User: My target is an HTH LysR-type domain-containing protein, and my binder is a nanobody. Where do they meet?

Target sequence: MIEIHKLNAFVAVVEESNISKAANRLYMQQPPLTRLIKSLEQELGTVLFKRLPRGVEVTEAGRVLYQEAVSILAHAQAIPKRVQNIAQGLEGQLHIGFTHSVGLHPFLPTLLHQFREQFPAVTIQLEEESSRDLIDAVFNEKLDLIFCVSPRHFVPSCRVYMCWMNH

Starting nanobody: EVQLVESGGGLVQAGESLRLSCAASGSNFGFNIMGWYRQPPGKQREGVAAIFLDDYEIYAESVKGRFAISKANAKNTVYLQMNSLRPEDTAVYYCKVLRGRDSYWGQGTQVTVSS

Co-folded model of the target and the binder:
């Protein structure tokens, strides 16, 4: 089984072409680094470096591994950001509900356009429902956000509200 | 731009403990390696401990069994618990983090261990 820290060690040795410089880059002494590389070679069943008088040279098998390792490490490094973006609502799917009356007004298309400019990685799902069903859907976490009109008065103010954002 | 904020240094007696912390800000997180170097008075900077993304830990031989490194990925923070401190542990301790080929250094925090 190939472990991420062994790939880090391997990449450092390739890039420095020198075990001592790679060990320093990795906060370690040379003997522990040599052991990590040897363990990786055993797991893969091949040598990854040729010894030289003044350093090391990657083998052809090592060159292939280097290309793969750089990709794997870049993806692994990106995981915390991607997960945090989804948890914070910066990526993923946003379910928006609205009343029929809000759907007749150009306000919602304008707002969604502005939102998509700020959060291009978020997919928006739209659903038209009654005010009661929208409120229930937010409480049940079926919708993330609702837009509804305030009740009428003697001098009615008809407003579109962003009534609720689910965490 | 990545900023590293170190804390927890100070003056202590031999045998006591300190806990250093280093919080990274201004980044989306995702450091492959986080760790600590130290520079003793009049000596070269040397590696102390590091932790990899997969929680693999490295220690300098001189601190094994006494120091423990840990991290809180959600806070993008690395910690160094330093137990059984000795006068030879006196140094400026620097936080360092690696992202790809890029490295970022803290400004350092002084740890002084008196006998």
């Amino acid at each position: 089984m190939i472990e991420i820290h062994k790939l880090n060690a391997f990449v450092a040795v390739v890039e420095e072409s020198n075990i001592s410089k790679a060990a320093n880059r990795l906060y370690m002494q040379q003997p522990p680094l040599t052991r990590l590389i040897k363990s990786l070679e055993q797991e893969l069943g091949t040598v990854l470096f040729k010894r030289l008088p003044r350093g090391v040279e990657v083998t052809e098998a090592g060159r292939v591994l280097y290309q793969e390792a750089v990709s794997i490490l870049a993806h692994a490094q990106a995981i915390p950001k991607r997960v945090q973006n989804i948890a914070q609502g910066l990526e993923g799917q946003l379910h928006i509900g609205f009343t029929h009356s809000v759907g007749l007004h150009p306000f919602l298309p304008t707002l969604l356009h502005q939102f998509r400019e700020q959060f291009p990685a978020v997919t928006i799902q739209l659903e038209e429902e009654s005010s009661r069903d929208l409120i229930d859907a937010v409480f049940n976490e079926k919708l993330d956000l609702i837009f509804c009109v305030s009740p009428r008065h003697f001098v009615p103010s008809c407003r579109v509200y962003m009534c609720w954002m689910n965490h | 731009e990545v900023q590293l904020v170190e804390s927890g240094g100070g003056l202590v007696q031999a045998g006591e403990s300190l806990r250093l912390s280093c919080a990274a800000s201004g980044s989306n997180f995702g450091f492959n390696i986080m760790g600590w170097y130290r520079q003793p008075p009049g000596k070269q900077r040397e590696g102390v401990a590091a932790i990899f993304l997969d929680d693999y830990e490295i220690y300098a031989e001189s601190v094994k069994g006494r120091f423990a490194i840990s991290k809180a990925n959600a806070k993008n923070t690395v910690y160094l618990q330093m137990n059984s401190l000795r006068p030879e542990d006196t140094a400026v301790y620097y936080c360092k983090v690696l992202r790809g080929r890029d490295s970022y250094w803290g400004q350092g925090t002084q740890v002084t261990v008196s006998s």

Expert: The site spans several target helices and a loop carrying Tyr27, Met28 and Gln29. Numbering runs sequentially along each chain, not by an antibody scheme. Every structure and binding outcome here is computed, and none is measured.

User: What happens with leucine in place of the binder's Ile58, which rests against target Met28?

Expert: Predicted affinity decreases, so the starting nanobody remains the parent sequence. No reliable pose emerges, which suggests that side-chain shape matters at this CDR2 position.

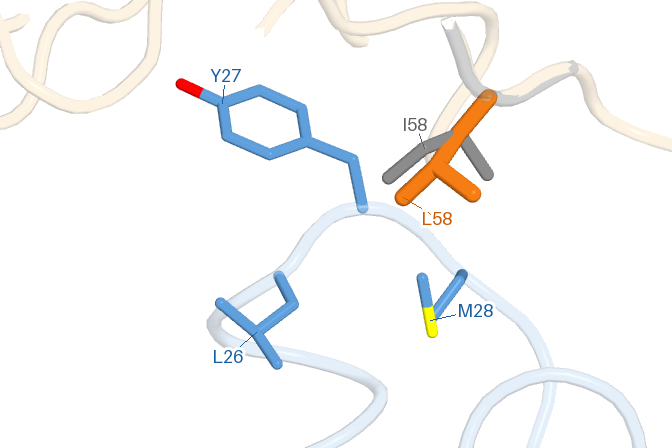
Leucine (orange) in place of Ile58 (gray) is overlaid on the parent pose beside target Leu26, Tyr27 and Met28 (blue). In every panel, a dashed line is a polar contact in that particular model; the description keeps to bonds found in a majority of the models.

User: And tyrosine in place of that same Ile58?

Expert: Predicted affinity increases greatly, and this design becomes the parent sequence. Tyr58 lies against target Tyr27, Met28 and Pro32 and hydrogen-bonds to the Gln29 backbone. Its broad ring and polar tip probably suit this loop. Elsewhere, binder Ile33 reaches target Asn8, while binder Tyr37 and Lys96 gain hydrogen bonds to the target backbone.

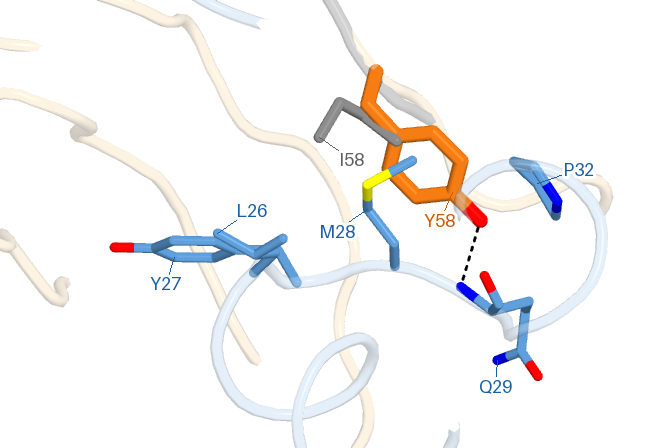
Tyrosine in place of Ile58 appears with target Tyr27, Met28, Gln29 and Pro32.

User: What about leucine in place of Gly30, and proline in place of both Gly35 and Tyr58? Gly30's backbone hydrogen-bonds to target Gln77, Gly35 grazes target Tyr27, and Tyr58 covers the loop.

Expert: This is a far poorer predicted binder, with no dependable pose. Losing the ring or straining the backbone with prolines could be responsible.

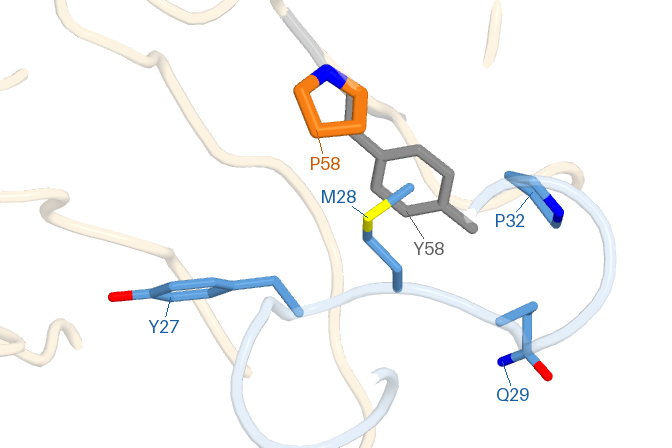
Proline in place of Tyr58 is overlaid on the parent pose near target Tyr27, Met28 and Pro32.

User: Suppose we put asparagine in place of Phe31, methionine in place of Leu53 and glutamine in place of Arg99? Leu53 contacts target Ala76, while the other two only brush target Gln77.

Expert: Together they are predicted to boost binding greatly, and all three enter the parent sequence. In CDR1, Asn31 settles against target Gln77 and Pro80. In CDR2, Met53 spans target Ile4, Ala76 and Gln77. Gln99 makes no lasting contact. Binder Ile33 gains a backbone hydrogen bond to target Tyr27, while binder Gly30 loses its own to target Gln77. A closer fit against the helices may explain the gain, but this design isolates no single mutation.

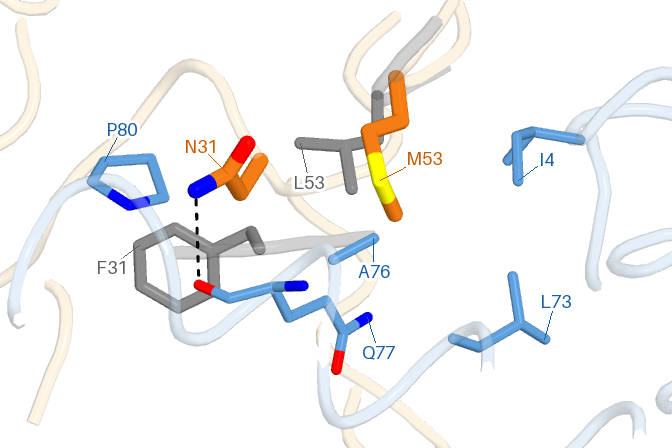
Methionine in place of Leu53 and asparagine in place of Phe31 appear with target Ile4, Ala76, Gln77 and Pro80.

User: How about serine in place of that Asn31, glycine in place of Phe52 and arginine in place of Leu98? Phe52 contacts target His5 and Asn8, and Leu98 contacts target Arg25.

Expert: Predicted affinity decreases sharply, and the pose is uncertain. Removing the aromatic ring may leave a gap, and the new arginine may repel target Arg25.

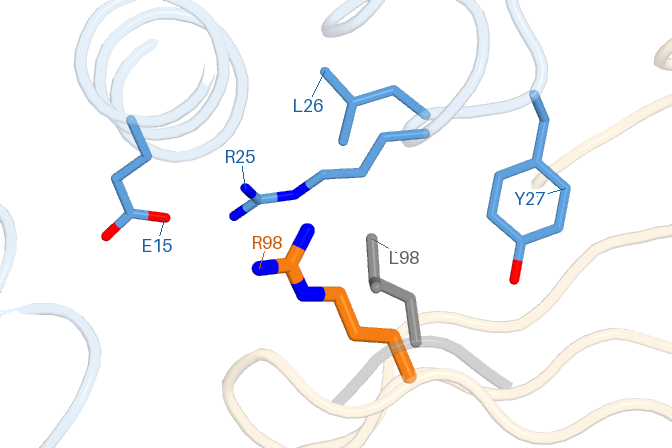
Arginine in place of Leu98 is overlaid on the parent pose near target Glu15, Arg25 and Tyr27.

User: What of glycine in place of Ile33, alanine in place of Gly35 and tyrosine in place of Leu98? Between them, the old residues touch target Asn8, Arg25 and Tyr27.

Expert: The design is a much poorer predicted binder and cannot be placed reliably. Lost Ile33 packing is plausible as a cause, as is crowding by either larger residue.

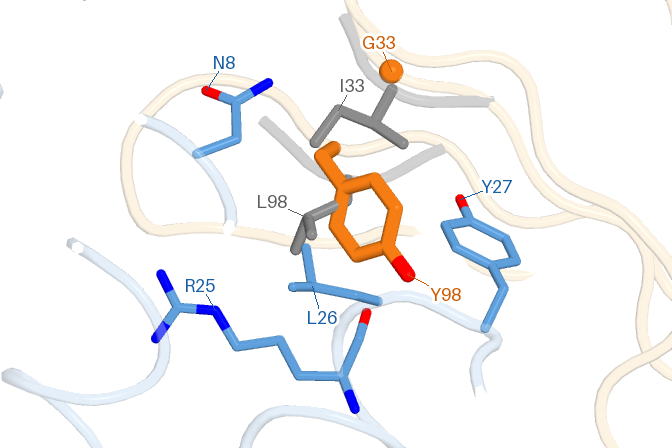
Tyrosine in place of Leu98 and glycine in place of Ile33 are overlaid on the parent pose near target Asn8, Arg25 and Tyr27.

User: And just leucine in place of Gly35, which hardly touches target Tyr27?

Expert: That alone is predicted to diminish binding severely. No clear pose results. A side chain here may crowd target Tyr27 or disturb the nanobody's own fold.

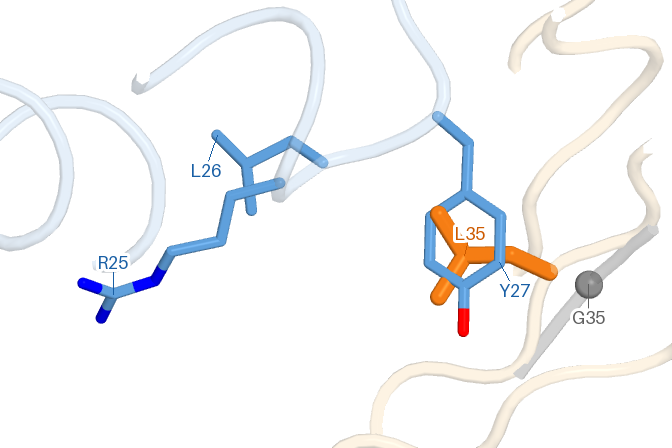
Leucine in place of Gly35 is overlaid on the parent pose near target Arg25, Leu26 and Tyr27.

User: What about tryptophan in place of Asn28, leucine in place of Ile33 and glutamate in place of Arg101? Asn28 skims target Pro80, Lys81 and Gln84, Ile33 contacts target Asn8 and Tyr27, and Arg101 forms a salt bridge with target Glu15.

Expert: Predicted affinity decreases greatly. Trp28 meets target Pro80, Leu33 touches target Leu26 and Tyr27 but loses Asn8 and the backbone hydrogen bond, and Glu101 has no stable partner. Binder Tyr37 also loses a hydrogen bond. Altered packing and repulsion from target Glu15 may both contribute.

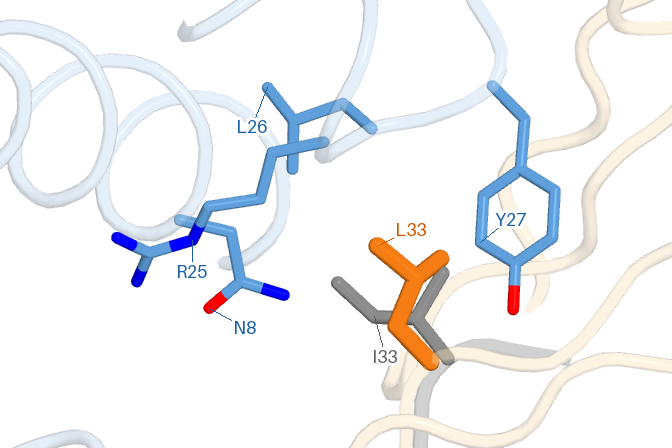
Leucine in place of Ile33 appears with target Asn8, Leu26 and Tyr27.

User: What does lysine in place of Arg101, the CDR3 partner of target Glu15, do?

Expert: Predicted affinity is about the same, and the parent sequence keeps arginine. Lysine still touches Glu15 without the salt bridge, so that bridge seems dispensable, at least while the positive charge remains.

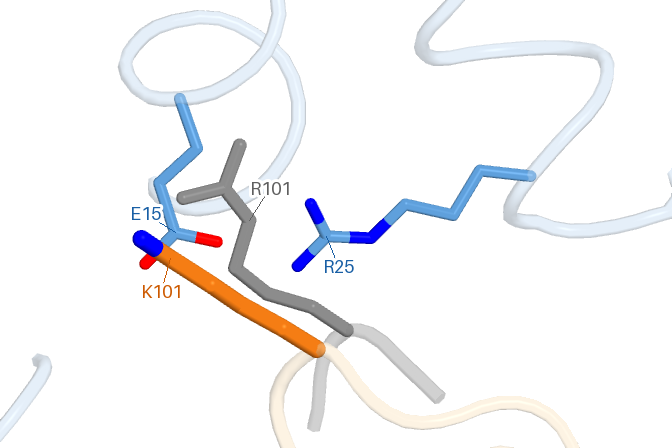
Lysine in place of Arg101 appears with target Glu15 and Arg25.

User: How about serine in place of Gly35, tryptophan in place of Tyr58 and aspartate in place of Leu98? The old residues face the target's Tyr27 loop and Arg25.

Expert: These are predicted to diminish binding greatly, leaving no trustworthy pose. Aspartate could in principle pair with target Arg25, but crowding or loss of the tyrosine's hydrogen bond may outweigh that.

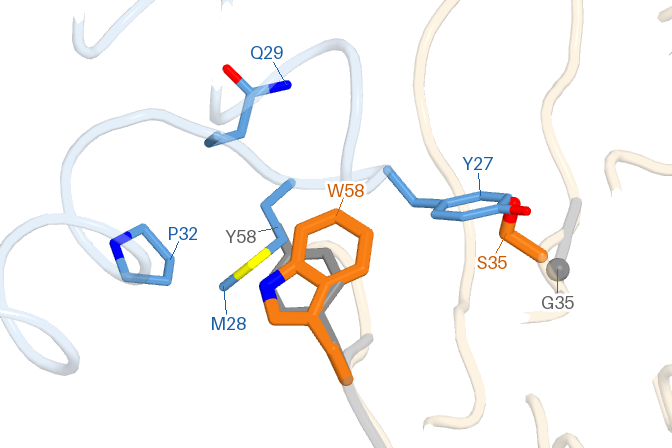
Tryptophan in place of Tyr58 and serine in place of Gly35 are overlaid on the parent pose near target Tyr27, Gln29 and Pro32.

User: And phenylalanine in place of Asn31, which sits against target Gln77 and Pro80?

Expert: This reversion is a far poorer predicted binder. Phe31 holds no steady contact, and binder Ile33 loses both its contact with target Asn8 and its backbone hydrogen bond to target Tyr27. Asn31 therefore matters in its own right, perhaps by helping position CDR1.

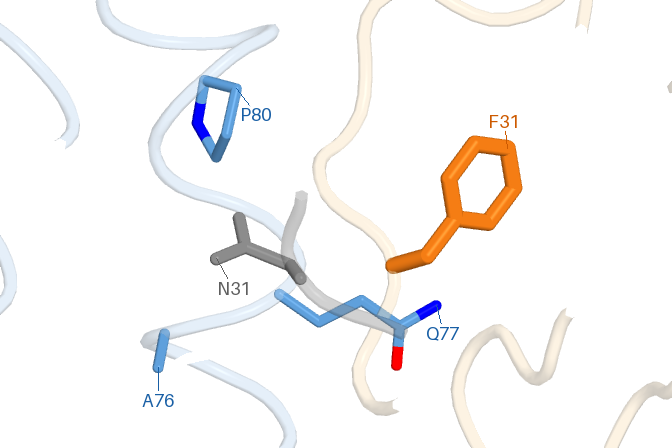
Phenylalanine in place of Asn31 appears with target Ala76, Gln77 and Pro80.

User: What about tyrosine in place of Asn31, proline in place of Asp54 and tryptophan in place of Tyr58? Asp54 hydrogen-bonds to target Ile4 and His5, while the others contact the Gln77 helix and Tyr27 loop.

Expert: Predicted affinity decreases steeply, with no convincing pose. Proline cannot reproduce aspartate's hydrogen bonds, though either bulkier aromatic could also be at fault.

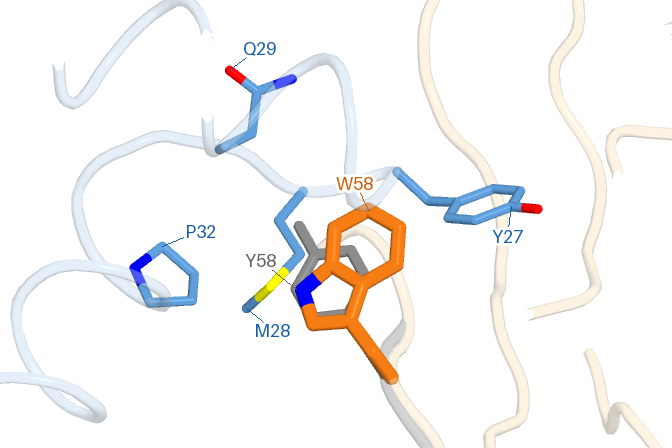
Tryptophan in place of Tyr58 is overlaid on the parent pose near target Tyr27, Met28 and Pro32.

User: Suppose we combine phenylalanine in place of Asn31, isoleucine in place of Tyr58 and asparagine in place of Arg101? Their target partners include Pro80, Met28 and Glu15, respectively.

Expert: The result is a much poorer predicted binder whose pose is unresolved. Phe31 is costly alone, so it probably contributes here.

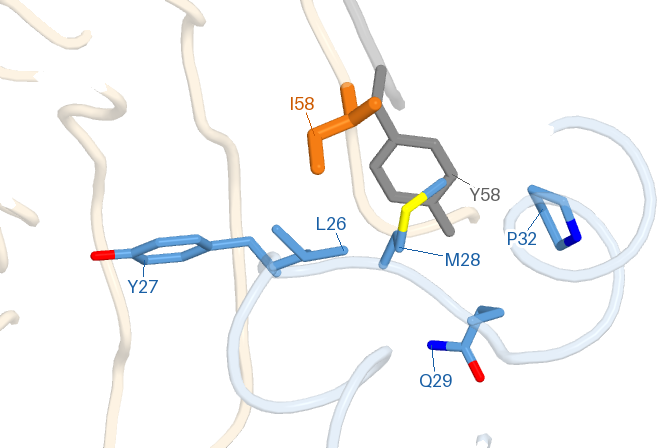
Isoleucine in place of Tyr58 appears with target Tyr27, Met28 and Pro32.

User: What happens with aspartate in place of Asn28, which lightly touches target Pro80, Lys81 and Gln84?

Expert: Predicted affinity barely changes, and the parent sequence stays. Asp28 forms no persistent contact, so it is probably too peripheral to exploit the charge of target Lys81.

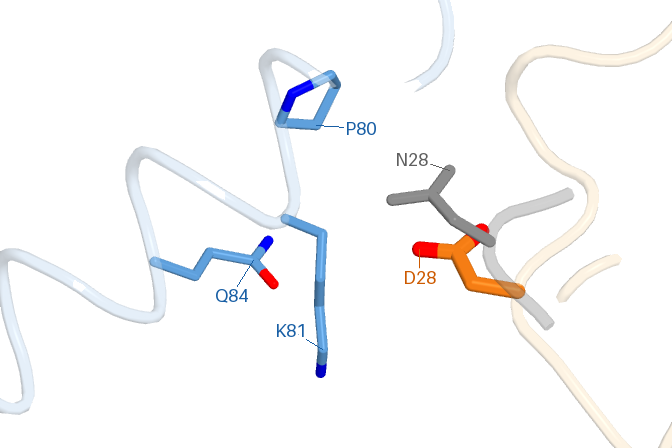
Aspartate in place of Asn28 appears with target Pro80, Lys81 and Gln84.

User: And tyrosine in place of Asn31, methionine in place of Val97 and tryptophan in place of Arg101? Val97 grazes target Tyr27, while the others contact target Gln77, Pro80 and Glu15.

Expert: The combination is predicted to diminish binding sharply, and no reliable pose is available. Tyrosine at 31 may fit as badly as phenylalanine, but the three effects cannot be separated.

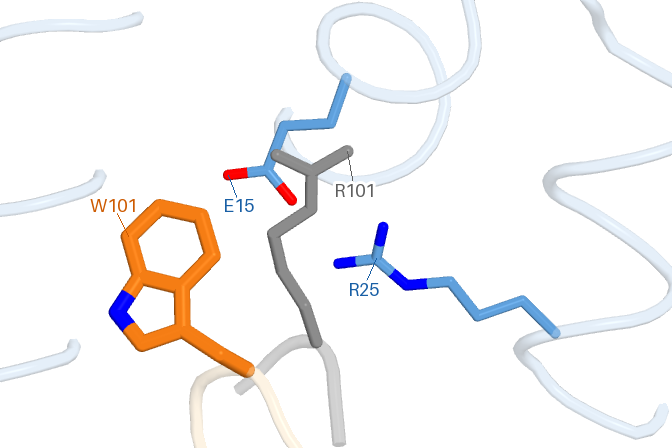
Tryptophan in place of Arg101 is overlaid on the parent pose near target Glu15 and Arg25.

User: What about only isoleucine in place of Tyr58, which contacts target Tyr27, Met28, Gln29 and Pro32?

Expert: Predicted affinity decreases. Ile58 still touches target Tyr27 and Met28, but misses Pro32 and the hydrogen bond to Gln29, which likely explains tyrosine's advantage.

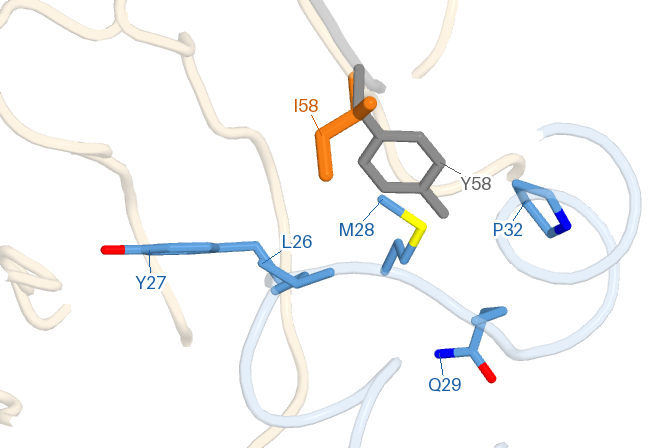
Isoleucine in place of Tyr58 appears with target Tyr27, Met28, Gln29 and Pro32.

User: And isoleucine in place of Val97, at the edge of target Tyr27?

Expert: Predicted affinity is essentially unchanged, so valine stays. Binder Phe52 picks up target Leu26, but Ile97 still only brushes Tyr27, so its extra carbon apparently adds little.

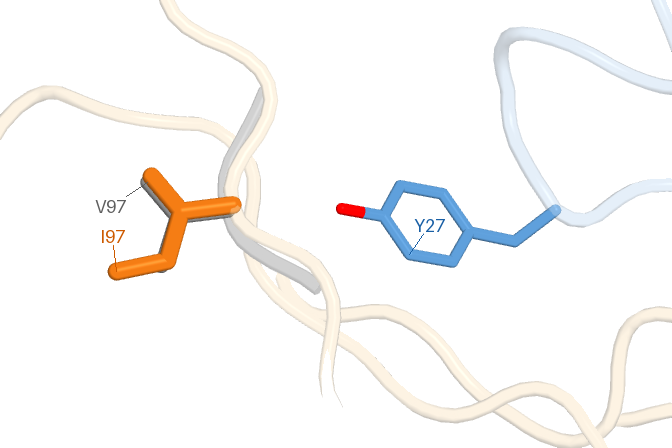
Isoleucine in place of Val97 appears with target Tyr27.

User: Which design is best overall, and what does this target want?

Expert: The best has asparagine in place of Phe31, methionine in place of Leu53, tyrosine in place of Ile58 and glutamine in place of Arg99. It is a far better predicted binder than the start, with a confidently modelled interface.

Its sequence is: EVQLVESGGGLVQAGESLRLSCAASGSNFGNNIMGWYRQPPGKQREGVAAIFMDDYEYYAESVKGRFAISKANAKNTVYLQMNSLRPEDTAVYYCKVLQGRDSYWGQGTQVTVSS

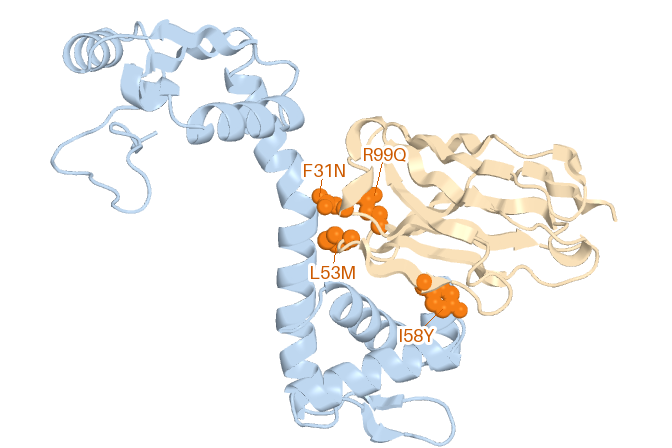
The whole complex shows the target in pale blue and the binder in pale orange, with mutated side chains as orange spheres.

The predictions favor tyrosine at binder position 58, covering the target's Tyr27 loop and hydrogen-bonding to its backbone, and small, polar asparagine at 31 against target Gln77 and Pro80. Single mutations support both choices.

With less direct evidence, they favor hydrophobic packing from binder Ile33, Phe52, Met53 and Leu98, hydrogen bonds from Asp54, and a positive side chain at 101 near target Glu15. Binder Tyr37, Ala50, Tyr56 and Lys96 also line the interface but are never varied. Positions 28 and 97 tolerate conservative mutations without predicted gain.

The predictions argue against aromatics at 31, leucine or isoleucine at 58, and bulk at 35, where glycine probably leaves room for target Tyr27.